# Questions at the interface of a nanobody and an aspartate kinase

The target is an archaeal aspartate kinase.

Target sequence: MEAPKVKSSAAELTRRYIDRHPSIRDCISKDLINYSSLSRLIMKELGIKNEEAVLAASRRYAMKLAKTDAEGAIIDLFEQSRLELRTRICIVVAKNEWIVLKNLDDVVKKFLAEKSTMQVLQSTNAITVISEDKHLPDITKAIGGDHIITVKENLAEITVKSPPDIEETPGAFTYLMTMLSEQDINLVEAVSCYTDTIFIVSREDMMPAFDILSKVIEGRIIPNDSH

Starting nanobody, numbered sequentially along its chain: QVQLVETGGGLVQPGGSLRLSCTASGFNFGVYFMNWVRQAPGKGLEWLSGISPESGYTYYADSVKGRFTISRDNAKNTLYLQMNSLQPDDTAVYFCARSLNPGGIDEMDYWGQGTQVTVSS

Backbone model:
């Protein structure tokens, strides 16, 4: 809470204290701190009486420190990642019914034999099939029109191909989705599969989405005034 | 029940234009390929044009390519055929039909009753 004169609040004094003590910051990052004890230490050393303000500031410092480390790991991950773009992608959404799964088995076997890619996602409400537009007739014929809820076609697929570290990097998927949503890019589908992060977008959103993701992966080192 | 109803047929002079409509009901229109097929007097069925569920792909027989334009409005459950530069050879009954693929006439499971188009002086 800031003082009326805006010189140095208890919160500001607490942040400066922790900034000056690397050993305390190291213990914070390692989750080794009893914050009540730390707060009493800071109060004693700086002559601060408001324990609640010192405690809150110390906890906020710890949260900020954790977020900074997580973002650094995410940035490092994406510097080692690359993008792939595929066009002419379809999505078929079908009712979640046993017969749909049974009929898709033959299509899956066919596509595996042809080395074609196909993604089948099942939830309690629906089965979603993602494939290439050229396969749309095979998929719709296998499922049957009465079982199909929607068909989308002529979509774009953007895949972020990352090193194995992505499996140990919390927030990587959310980071990419946030960057897209901040620019009003509607995701038709989003899938994380092993080290691949796959986004399906409309054809009109294809280039804007690719540009945003390219900046995340290739443009991370550009400062505000850099060219 | 599946219904397909064609409208917009009629008499037109050579070189003229017509726009056919096909209104669909009783099924999920937006998941099917839609087609136009015609039958001239005393002749067999001739596939003319097809369109994918989301209009991403359109297909035309060589006999109508450049003169006819297929389109659909899934919000209105309606298929269209804009026919330009009509000639007496275009005189036929015009049908709309649905399918799950862009294959030939044998892939079409439901048909409208058809609308007559007559091109004469």

Every structure and outcome here is a computed prediction, not a measurement.

## CDR2 and the target's E153

Binder S52 hydrogen-bonds to the target's strand residue E153, as do the backbones of S55 and G56. Do S52K, S55H and G56S together leave affinity intact?

Prediction: No, affinity drops sharply, so the starting design remains our reference, the best design so far. No reliable binding pose emerges. Larger side chains may crowd the glutamate, but this variant cannot tell us which substitution matters.

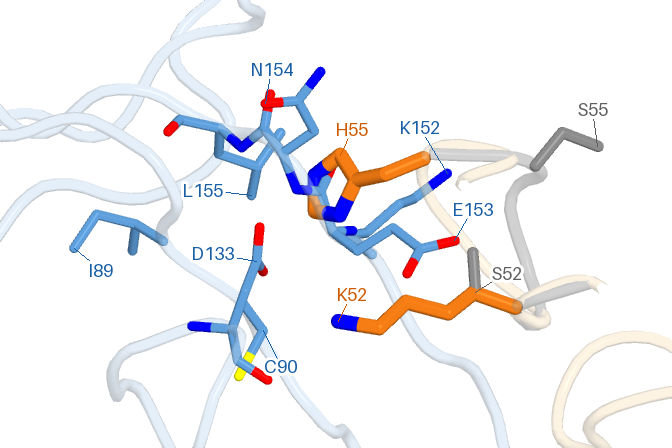
S52K and S55H overlaid on the reference pose near target D133, K152, E153 and N154, with old side chains gray, new ones orange and target residues blue. Dashes in these pictures mark polar contacts in a single prediction; the text follows the consensus of the predictions, so the two can differ.

## CDR1 and CDR3

Binder G30 grazes target V151, and F33 rests on target P137. Binder L100 lies against target T140, K141, G144 and G145, its backbone hydrogen-bonding to T140. What do G30L, F33Y and L100G together do to affinity?

Prediction: They lower it greatly, and the complex becomes uncertain. Lost leucine packing or added bulk at position 30 could be responsible, though neither is tested alone.

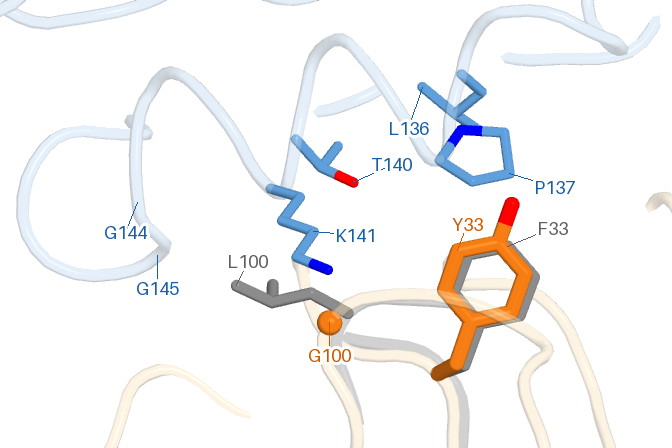
L100G and F33Y beside target P137, T140, K141, G144 and G145.

Binder N28 hydrogen-bonds to the backbone of target I148 and I149. What is the expected outcome of N28Y?

Prediction: Probably much weaker binding, with no dependable pose. Asparagine's compact amide suits exposed backbone groups, and tyrosine's long ring probably cannot reproduce that geometry.

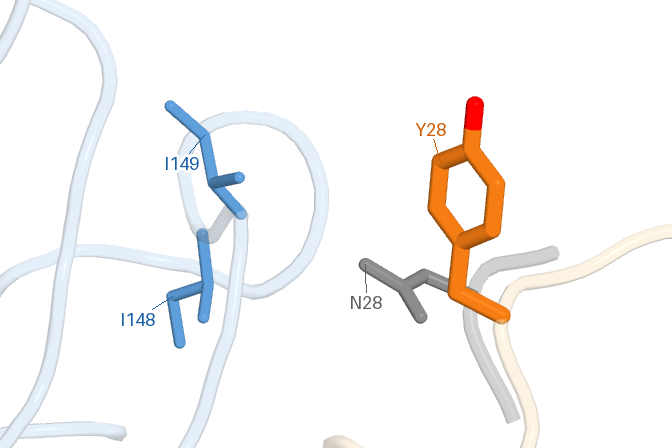
N28Y beside target I148 and I149.

Binder N101 only brushes target P137 and K141. Suppose we introduce N101L. What happens to binding?

Prediction: It probably weakens severely, and the binder cannot be placed with confidence. Such light contacts do not explain the loss; perhaps asparagine helps shape CDR3.

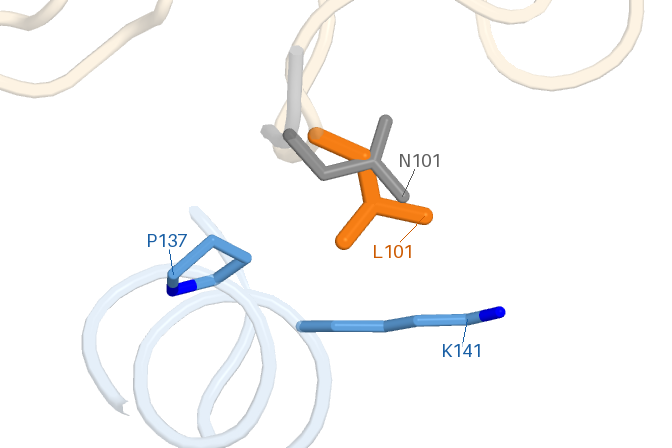
N101L beside target P137 and K141.

## CDR2 and the surrounding contacts

Binder Y32 touches target G145, and P53 nestles against target L136 and V151. Binder E54 lies against target E153 and hydrogen-bonds to it through its own backbone. Does a variant with Y32L, P53L and E54I outperform the reference?

Prediction: No, it falls far short and yields no trustworthy pose. Losing the rigid proline may loosen CDR2, but the three effects cannot be separated.

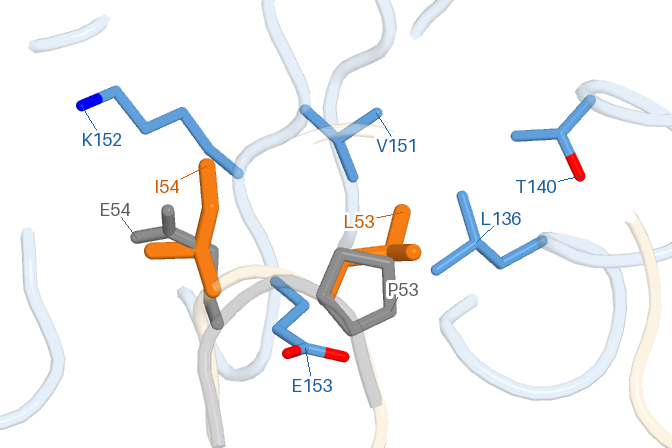
P53L and E54I overlaid on the reference pose near target L136, V151 and E153.

Return to binder S52 and its hydrogen bond with target E153. Does S52T leave affinity intact?

Prediction: No, affinity falls steeply, and the new contacts are uncertain. Threonine keeps the hydroxyl but adds a methyl group, so the loss suggests little room for branching here.

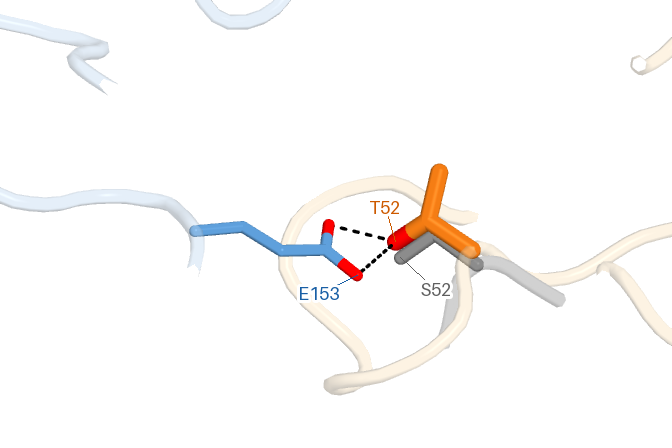
S52T beside target E153.

What does S52D, replacing that same partner of target E153, do to affinity?

Prediction: It lowers it greatly, again without a credible pose. Aspartate would bring a negative charge toward the glutamate and remove a hydrogen-bond donor. Taken with threonine, this suggests the site needs both serine's hydroxyl and its small size.

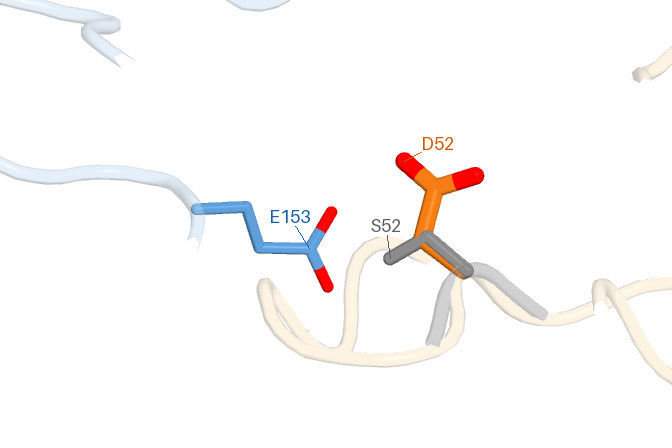
S52D overlaid on the reference pose beside target E153.

Binder S55 hydrogen-bonds to target E153 through its backbone. What should we expect from S55D?

Prediction: Probably greatly diminished binding, with no settled pose. A backbone bond could in principle survive the substitution, but the added carboxylate probably repels E153.

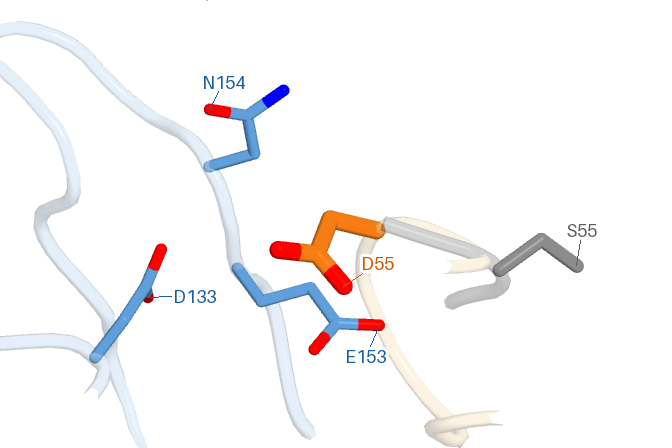
S55D overlaid on the reference pose near target D133, E153 and N154.

## The target's charged residues D133 and K141

Binder P53 contacts target L136 and V151, Y57 leans on and hydrogen-bonds to target D133, and E107 in CDR3 forms a salt bridge with target K141. Suppose we introduce P53A, Y57W and E107L. What happens to binding?

Prediction: It probably weakens drastically, leaving the pose in doubt. The proline ring, tyrosine hydroxyl and negative charge all disappear, and any of them could matter.

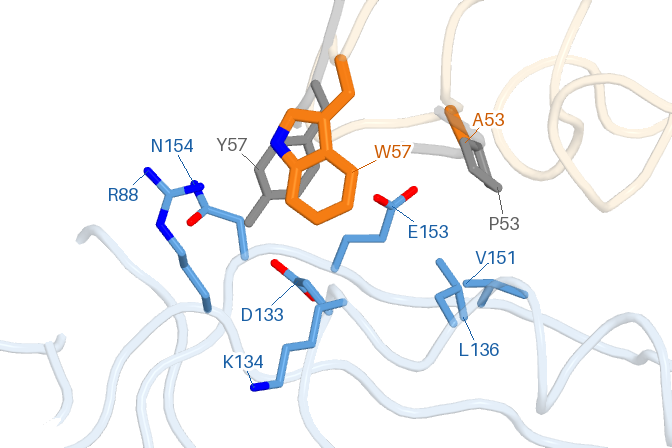
Y57W and P53A near target R88, D133, L136 and V151.

Now take binder E107, the partner of target K141, alone. Does the E107W variant outperform the reference?

Prediction: No, it underperforms, though less severely than the earlier variants. Its contacts cannot be assigned reliably, but a neutral tryptophan cannot keep the salt bridge, a likely reason for the loss.

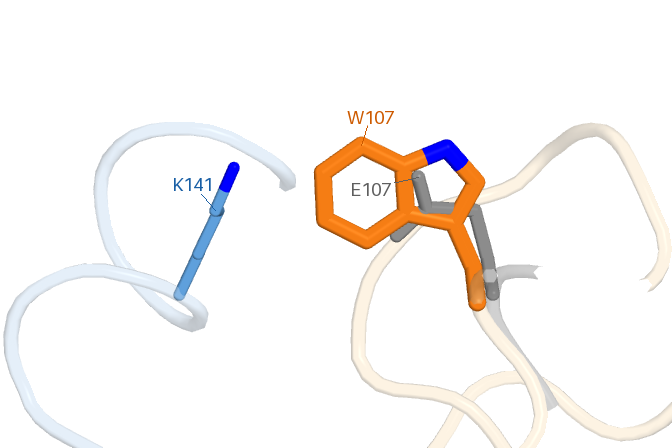
E107W beside target K141.

## The tip of CDR2

Binder G56 offers target E153 a backbone hydrogen bond. Does G56S alone leave affinity unchanged?

Prediction: No, affinity actually increases, and this variant becomes the reference. S56 rests against E153 in place of that bond, while binder E54 gains a hydrogen bond to the E153 backbone, although their negative charges now sit close. The added packing and bonding may outweigh the repulsion. The first variant's loss therefore probably involves S52K or S55H.

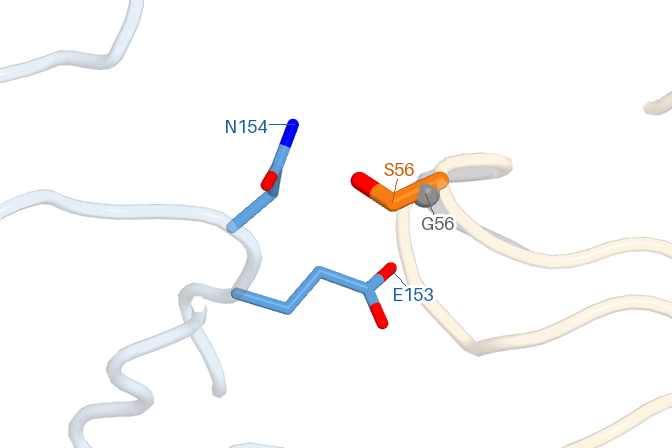
G56S beside target E153 and N154.

Binder E54 now touches target K152 and E153, hydrogen-bonding with the latter despite their like charges. What does E54T do to affinity?

Prediction: It raises it, and the reference now carries G56S and E54T. T54 hydrogen-bonds to E153 through both backbone and side chain, while binder S55 loses its backbone bond. Relief of charge repulsion is a plausible cause, and the new hydroxyl might contribute.

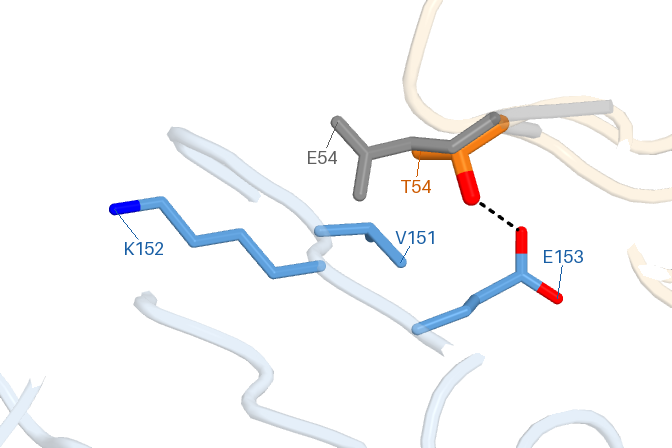
E54T beside target V151, K152 and E153.

With binder T54 bonded to target E153 in both ways, what is the expected outcome of T54A?

Prediction: Probably little change in binding, so the reference keeps threonine. A54 retains the backbone bond and sits against E153, while binder S56 gains backbone and side-chain hydrogen bonds to it. Either S56 compensates, or removing the charge at position 54 matters more than supplying a hydroxyl.

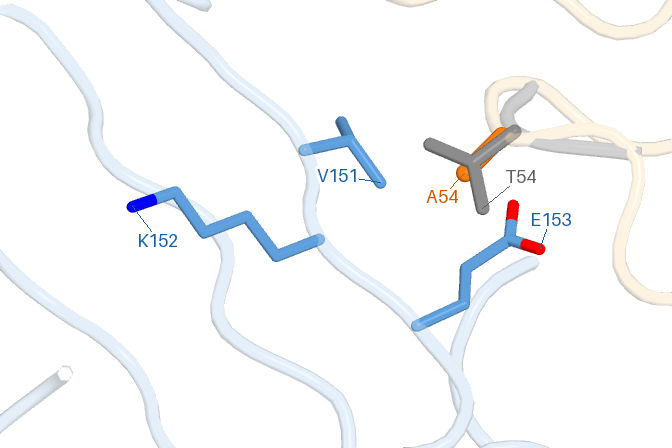
T54A beside target V151, K152 and E153.

## CDR1 and CDR3 on the helical surface

Binder Y32 meets target G145, and F33 covers target L136 and P137. Binder L100 still contacts target T140, K141, G144 and G145, with its backbone bonded to T140. Suppose we introduce Y32W, F33Y and L100N. What happens to binding?

Prediction: It likely improves, and all three substitutions join the reference. W32 spans target G145 and D146, while Y33 keeps P137 but loses L136. N100 retains the T140 bond, touches K141 and G144, and adds a hydrogen bond to the G145 backbone. Binder V31 and N101 gain packing against target G145 and K141, respectively.

A broader ring and an amide that pairs with backbone may fit this surface better, but no substitution earns individual credit. Notice that F33Y appears in both a losing and a winning combination.

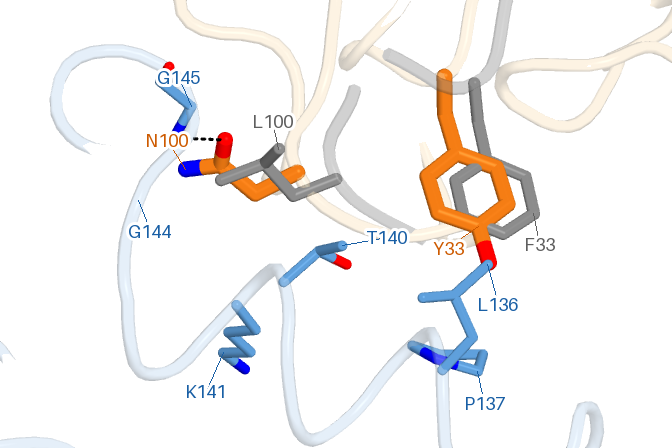
L100N and F33Y beside target P137, T140, K141, G144 and G145.

## The whole interface

The best design carries Y32W, F33Y, E54T, G56S and L100N. It has a confidently modelled interface and is predicted to bind far better than the starting nanobody.

Final sequence: QVQLVETGGGLVQPGGSLRLSCTASGFNFGVWYMNWVRQAPGKGLEWLSGISPTSSYTYYADSVKGRFTISRDNAKNTLYLQMNSLQPDDTAVYFCARSNNPGGIDEMDYWGQGTQVTVSS

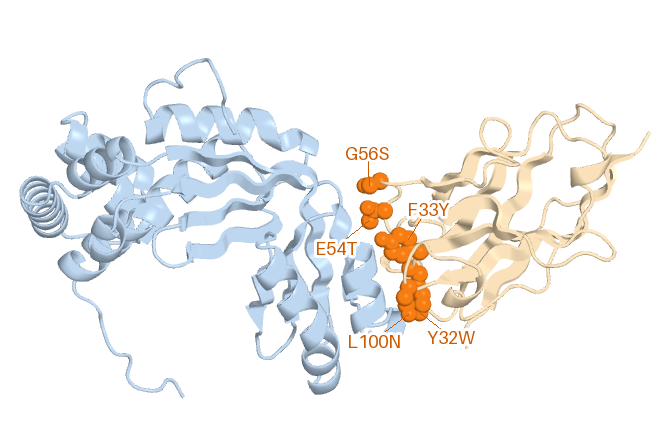
The final complex, with the target pale blue, the binder pale orange and side chains that differ from the start as orange spheres.

What, then, does this target want? Around its E153, the predictions favor small, uncharged binder residues: serine at 52, 55 and 56, and threonine or alanine at 54. Nearby, the best model keeps binder P53 against target L136 and V151, and Y57 against target D133, although neither is tested alone.

Elsewhere, the predictions favor binder asparagines at 28, for the backbone of target I148 and I149, and at 101, along with W32, Y33 and N100 as a set on the helical surface. Opposite charges complete the modelled interface, with binder E107 meeting target K141 and binder R98 meeting target D146.

The predictions argue against acidic side chains at binder positions 52, 54 and 55, even modest branching at 52, and bulky hydrophobic replacements for N28, N101 or E107.